# Fitting a nanobody to a Rarobacter protein

The starting design is a 120-residue nanobody lying across a helix and neighbouring strands of its target, a polyketide cyclase/dehydrase/lipid transport protein from Rarobacter. All structures and binding outcomes here are computed, and none has been measured.

Target: MAKFDQIETGLEPLAARDAIHDYLWGQGWTVTQNGPWEADVERGSLGATALLGPFAGAGKHHVKFRMQVFATPGGVAAVRFQRFTGGDIGNKGAGRAAEIFAETVTEIAKQFGA

Starting design: EVQLVESGGGLVQAGGSLRLSCAASGFTFSDLMGTWYRQAPGKEREWVAAILEGGRTLYADSVKGRFTISRDNSKNTVYLQMNSLKPEDTAVYYCNVGPYGPIPGAEEYWGQGTQVTVSS

The predicted pose of the binder on its target:
Amino acid sequence: MAKFDQIETGLEPLAARDAIHDYLWGQGWTVTQNGPWEADVERGSLGATALLGPFAGAGKHHVKFRMQVFATPGGVAAVRFQRFTGGDIGNKGAGRAAEIFAETVTEIAKQFGA
Amino acid sequence: EVQLVESGGGLVQAGGSLRLSCAASGFTFSDLMGTWYRQAPGKEREWVAAILEGGRTLYADSVKGRFTISRDNSKNTVYLQMNSLKPEDTAVYYCNVGPYGPIPGAEEYWGQGTQVTVSS
Repeated sequence: MAKFDQIETGLEPLAARDAIHDYLWGQGWTVTQNGPWEADVERGSLGATALLGPFAGAGKHHVKFRMQVFATPGGVAAVRFQRFTGGDIGNKGAGRAAEIFAETVTEIAKQFGA
Repeated sequence: EVQLVESGGGLVQAGGSLRLSCAASGFTFSDLMGTWYRQAPGKEREWVAAILEGGRTLYADSVKGRFTISRDNSKNTVYLQMNSLKPEDTAVYYCNVGPYGPIPGAEEYWGQGTQVTVSS
């Protein structure tokens, strides 16, 4: 069964990487490159948000995921997304973090999916 | 025999420079991507820089502005010029050569590594 954790794009690998990184930057994500084809994408504050969650109102849930770009046999990129859940224990916003992740991947699929 | 051989490592004082080389033999590098990684004792391997077949370069944030990757296809060689070296750059540096955009199951090659030590 296909899942939203992988997207086939219509773009060659570098173009896909750049376009998705630019989209994520424009949406307020921090993108940290771990390799030419792998980046960690992060938003929100784990410590401060977890501590102040009910009282912050405007606080953002911490969301972190990894994106990986692969070449497919057709020469276009597939992109895989995996959420980091290591901060979920004791985090009252963990359900919201999972929703934000899923919404983000869905939007990337709509804009960049082949 | 297919080989990648790194060279150019050594001991240097902070603020100094080194140039690493990664020479390929037994295959043609010109249509492949070159990548440098490094690993300090007790740490996970860390990406440093990459150079694509067409010459476009990519850098990790920690080295941007200090390191320059380049290639000479006539010599089947990838270079890493390291300037303004810091003690935290101390690591074994590894060269990797493989296809543009990782292709699952595609062949890639690794060197044995060259030690870089930056003293205060």

Numbering is sequential along each chain. The binder's M33 (CDR1), W47 (framework), A50 and L58 (both CDR2) surround target P36, while binder R56 forms a salt bridge with target D18. In CDR3, Y100 lies against target P13, L14 and W37, and P102 meets the target strand running from V69 to A71.

Each candidate mutates the working design, the best binder so far. Mutated residues are the binder's, and the partners they touch are the target's.

## CDR3 and CDR2 around target P36 and W37

F29→I changes a CDR1 residue with no steady contact. P102→L replaces a proline that touches W37, V69 and F70 and shares a backbone hydrogen bond with A71. Would the complex be more or less stable?

Result: More stable, as predicted, and both mutations are kept. L102 adds contact with Q68 and a backbone hydrogen bond to V69. Leucine has the backbone NH that proline lacks, a plausible reason, though F29→I may contribute.

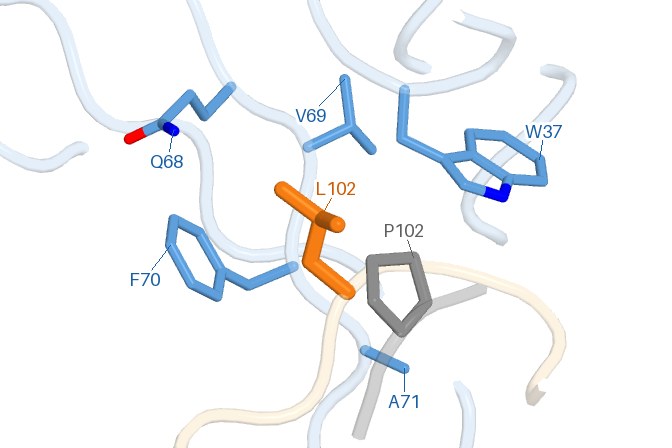
P102→L beside target W37 and Q68 to A71, with the old side chain gray, the new one orange and target residues blue. Dashes in these pictures mark polar contacts in a single prediction; a bond that most other predictions lack is treated as absent in the text.

A50→V enlarges a CDR2 residue resting on P36, and L102→W replaces the leucine against W37 and the strand. How well does this candidate bind?

Result: Far less well, the prediction says. No reliable arrangement emerges, so crowding by the larger side chains is only a guess.

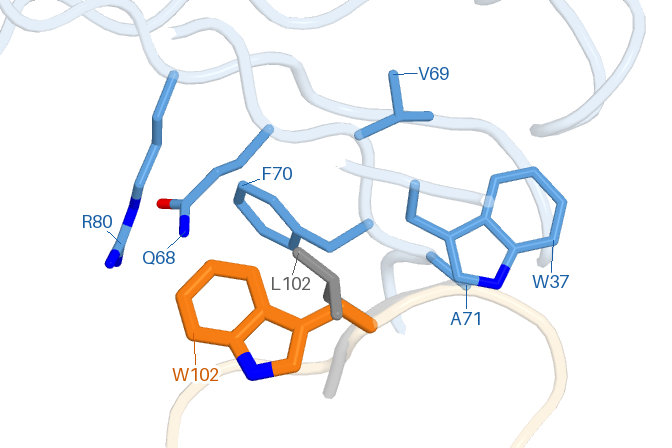
L102→W among target W37, Q68 to A71 and R80.

L52→Y alters a CDR2 contact with L14, and P104→L a CDR3 contact with F70. Does binding get worse or better?

Result: Much worse, by prediction. The binder cannot be placed with confidence, leaving no contacts to explain why.

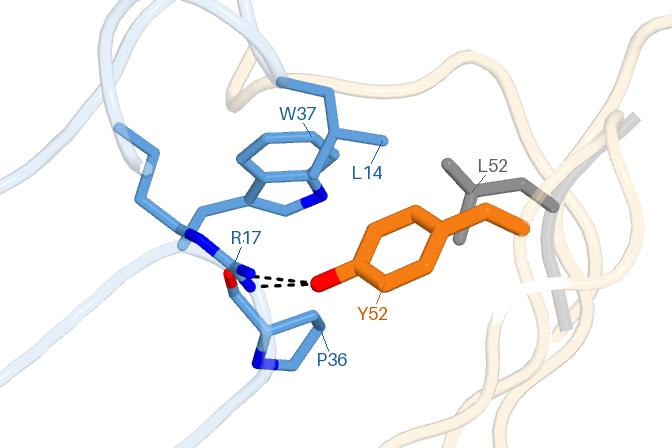
L52→Y near target L14, R17, P36 and W37.

P99→V and P104→K replace CDR3 prolines, the first grazing W37 and the second resting on F70. What is the verdict?

Result: Predicted to be strongly detrimental, with no dependable docking. Proline restricts the backbone, so these residues may hold the loop in shape.

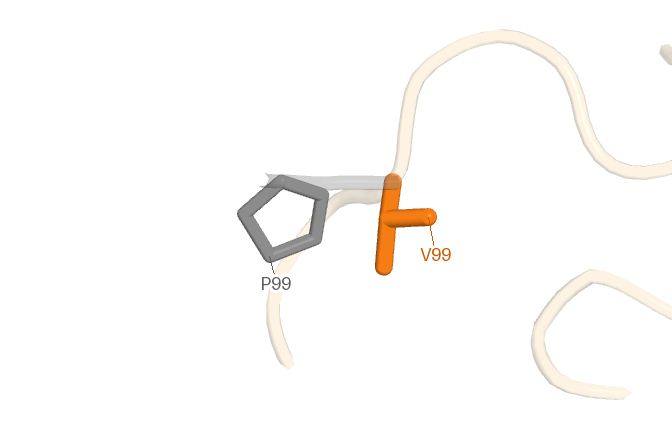
P99→V laid onto the earlier design's pose, with no target residue close enough to draw.

Y100→P removes a tyrosine that hydrogen-bonds to E12 and the L14 backbone, while L102→F puts a ring at the strand contact. Would the complex gain or lose stability?

Result: It is predicted to lose a great deal, and its geometry is uncertain. Proline cannot supply tyrosine's side-chain bonds, although either mutation could be responsible.

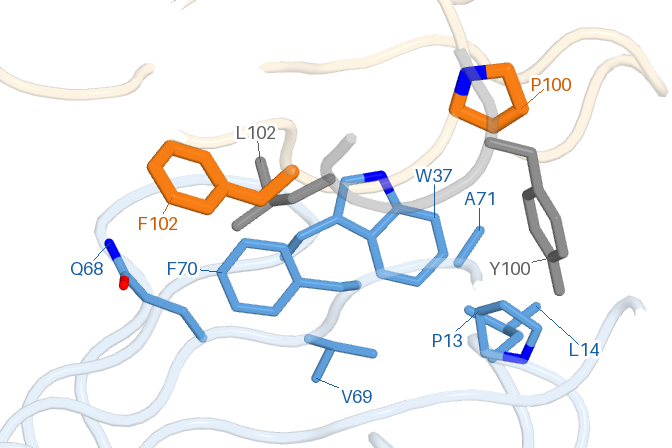
Y100→P and L102→F with target P13, L14, W37 and Q68 to A71.

## The target's helix and nearby loops

M33→Q replaces a methionine touching P36 and W37, and L58→I reshapes a leucine touching R17 and P36. How well does the binder hold on now?

Result: Better than before, in the model, and both mutations join the working design. Binder Q33 hydrogen-bonds to W37, I58 keeps P36, and binder R56 trades its salt bridge with D18 for one with E12. Glutamine's amide may suit the tryptophan's ring NH, but neither mutation is tested alone.

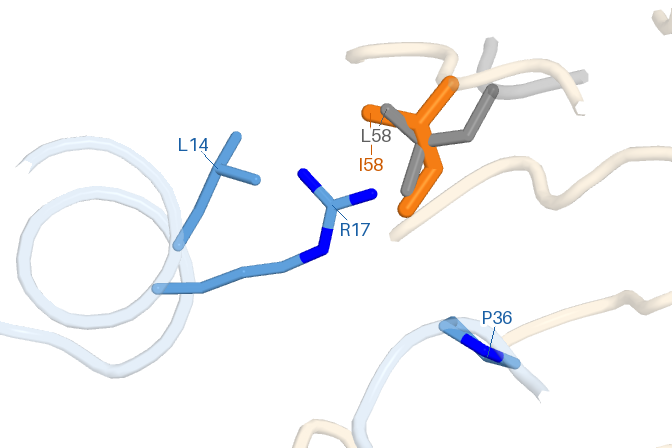
L58→I beside target L14, R17 and P36.

G54→R adds charge at a CDR2 position with no steady contact, while Y100→N shortens the residue spanning E12, P13, L14 and W37. Is binding better or worse?

Result: Worse, as computed. R54 gains a salt bridge with E12, but binder R56 loses its own, and N100 reaches only W37. The new charge pair apparently cannot make up for the losses.

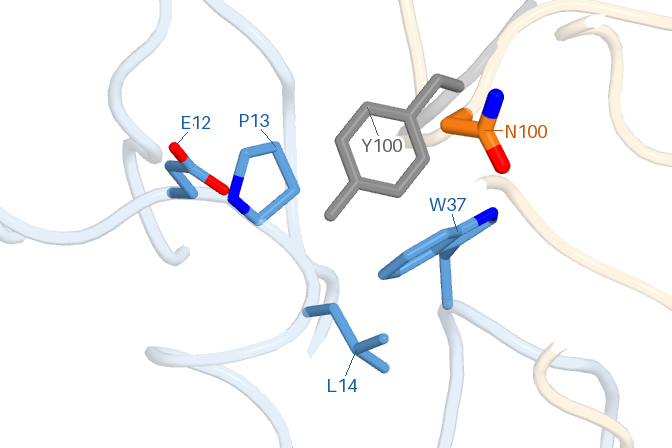
Y100→N with target E12, P13, L14 and W37.

## The target strand around F70

I58→L restores leucine at a P36 contact, and L102→F replaces the residue whose backbone bonds to V69 and A71. What is the verdict here?

Result: Detrimental, by prediction. L58 regains R17, but F102 keeps only the V69 bond and contact with F70. The rigid ring seems to fit less well than leucine, though the reversal at 58 may also cost something.

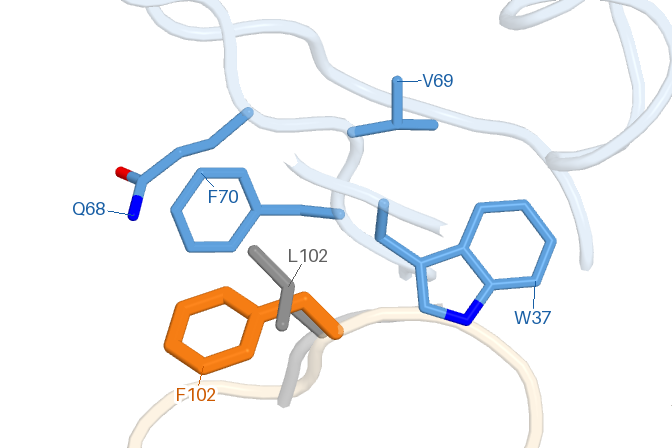
L102→F against target W37, Q68, V69 and F70.

Q33→Y replaces the binder glutamine bonded to W37, and P104→W the proline on F70. Would these rings make the complex more or less stable?

Result: Far less stable, in the model. With no trustworthy placement, a lost hydrogen bond and a distorted loop are both only possibilities.

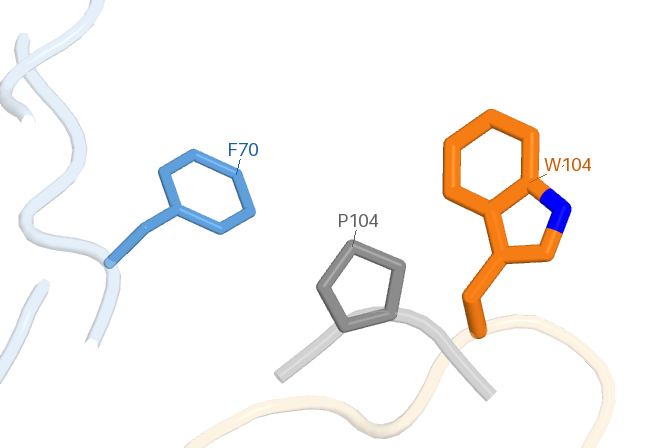
P104→W laid onto the earlier design's pose, near target F70.

L102→W enlarges the leucine against W37 and the strand, and I103→L alters its CDR3 neighbour, which touches A71. How well does this version bind?

Result: Predicted binding is far poorer. W102 loses W37 and the A71 backbone bond, and L103 only brushes F70. Every candidate with a ring at 102 has fallen behind, suggesting limited room there.

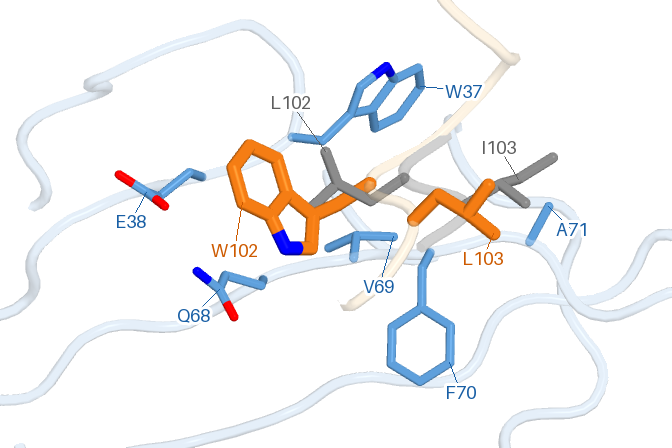
L102→W and I103→L with target W37, E38 and Q68 to A71.

## The surface between target E12 and W37

Y100→E and I103→E put negative charges in place of the tyrosine bonded to E12 and the isoleucine on A71. Does binding improve or decline?

Result: It declines sharply in the prediction. E100 keeps W37 but loses the helix and sits near the like charge of E12, while E103 merely skims the strand. Repulsion and lost nonpolar contact probably both matter.

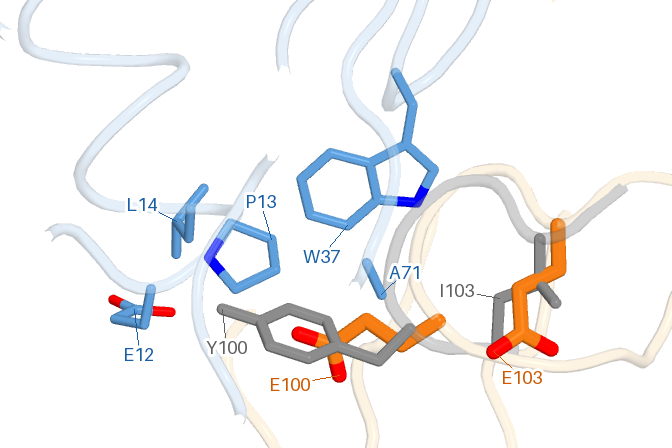
Y100→E and I103→E with target E12, P13, L14, W37 and A71.

R56→L replaces the CDR2 arginine that pairs with E12 and touches L14. Y100→F takes the hydroxyl from the tyrosine bonded to those same residues. Your verdict?

Result: Strongly detrimental, as modelled, with no convincing bound arrangement. Both new side chains can still pack, so the polar links around E12 may be what is missed.

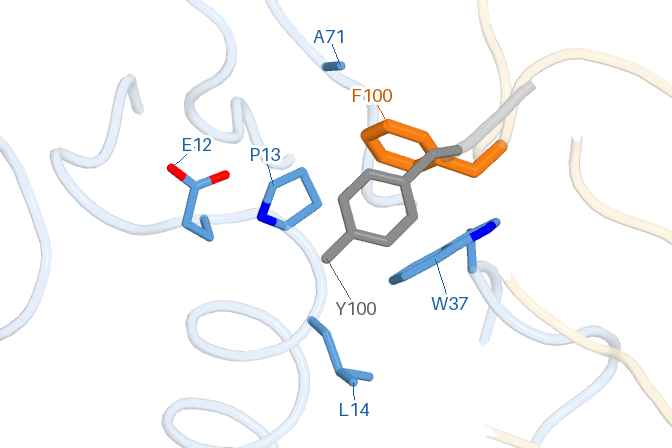
Y100→F near target E12, P13, L14, W37 and A71.

In CDR3, P99→V changes the proline grazing W37, and G101→S a glycine lightly touching P13, W37, V69 and A71. Would stability rise or fall?

Result: Computed stability falls steeply, and the binder's position is unresolved. The loop may depend on the distinctive backbone shapes of proline, glycine or both.

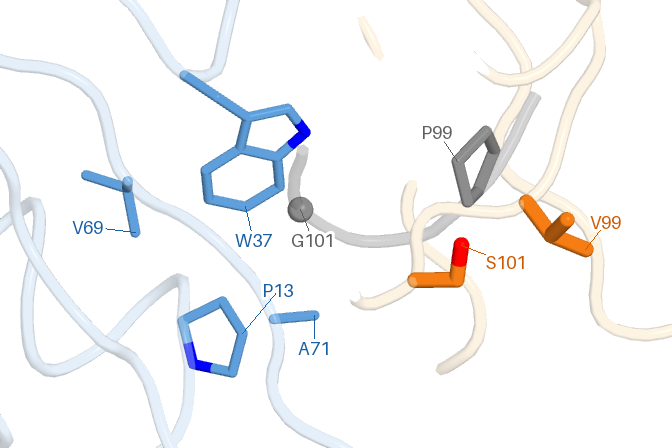
P99→V and G101→S laid onto the earlier design's pose, with target P13, W37, V69 and A71.

## Target P36 and the rim of the interface

T35→R in CDR1 and I58→V in CDR2 both change residues resting on P36. How well does the binder do afterward?

Result: Far worse, by prediction, and no clear binding geometry appears. A long, charged arginine may be hard to fit there, and valine offers less reach.

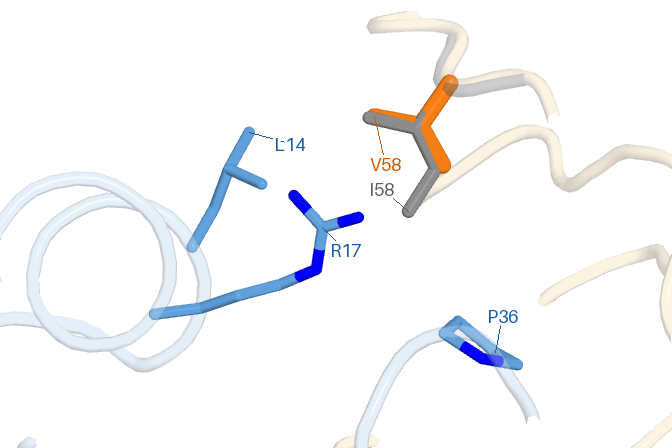
I58→V laid onto the earlier design's pose, near target L14, R17 and P36.

D31→N removes a negative charge from CDR1, and G55→D adds one to CDR2. Neither old residue steadily touches the target. Does binding get worse or better?

Result: Better, the model says, and both mutations are carried forward. The new residues make no steady contact either, so the contacts do not explain the gain.

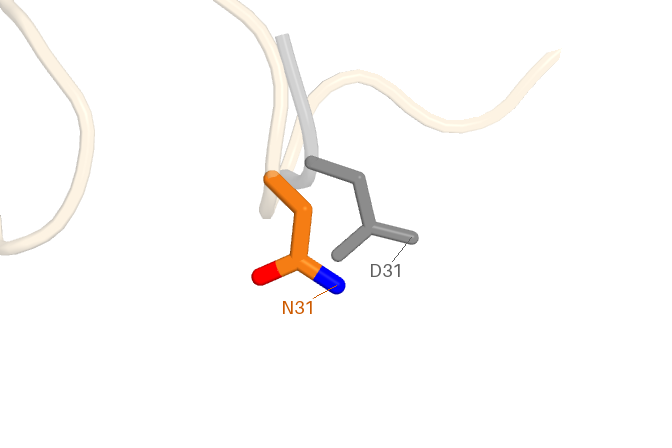
D31→N, with no target residue close enough to draw.

Y100→L replaces the tyrosine linking E12, the helix and W37, and P104→W replaces the proline on F70. What is the verdict on this pair?

Result: Predicted to be highly detrimental. W104 keeps F70 and adds Q6, but L100 retains only W37, and binder L52 loses L14 and W37. Leucine probably lacks the reach and hydroxyl needed at 100.

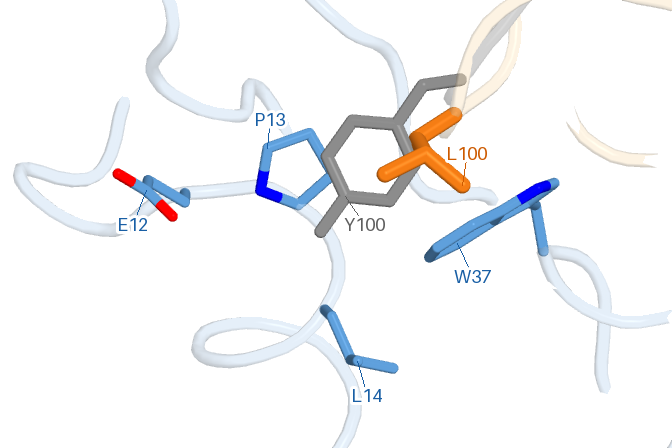
Y100→L with target E12, P13, L14 and W37.

T35→S trims the threonine on P36, and L52→I reshapes the leucine on L14 and W37. Would the complex be more or less stable?

Result: About equally stable, as computed, so the working design stays. S35 hardly reaches P36, I52 keeps both partners, and binder I58 shifts from P36 to L14 and W37. Local repacking may absorb these small changes.

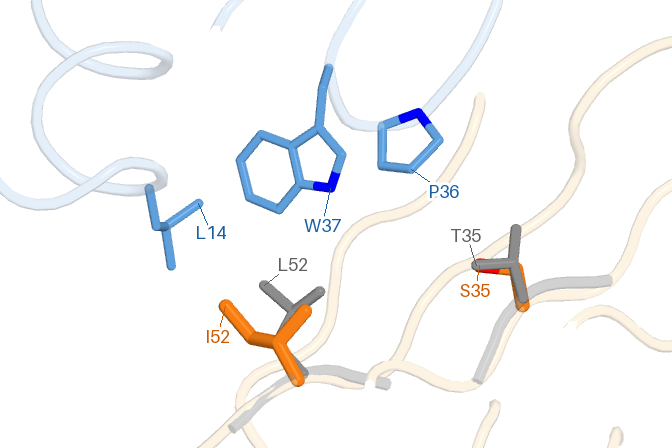
T35→S and L52→I beside target L14, P36 and W37.

## The whole interface

The best design carries F29→I, D31→N, M33→Q, G55→D, L58→I and P102→L. It is predicted to bind far better than the start, with moderate confidence in the modelled interface.

Final design: EVQLVESGGGLVQAGGSLRLSCAASGFTISNLQGTWYRQAPGKEREWVAAILEGDRTIYADSVKGRFTISRDNSKNTVYLQMNSLKPEDTAVYYCNVGPYGLIPGAEEYWGQGTQVTVSS

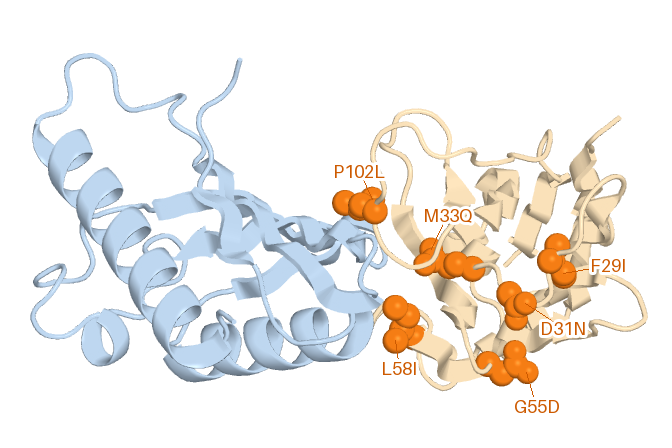
The final complex, with the target pale blue, the binder pale orange and side chains that differ from the start as orange spheres.

What does this target want? Because the mutations come in pairs, preferences at single positions are inferences. In CDR3, the predictions favor tyrosine at 100, packing against target P13, L14 and W37 while hydrogen-bonding to E12 and the L14 backbone. They favor leucine at 102, with its backbone paired to the target strand, followed by isoleucine at 103 on target A71 and proline at 104 on target F70.

Elsewhere they favor glutamine at binder 33 to bond with target W37, arginine at 56 to pair with target E12, and leucine or isoleucine at 52. Around target P36, they favor compact, uncharged side chains at binder 35, 50 and 58, alongside framework W47.

The predictions argue against replacing binder Y100, putting an aromatic ring at 102, adding acidic residues at 100 and 103, crowding target P36, or disturbing binder P99, G101 and P104, which probably shape the loop.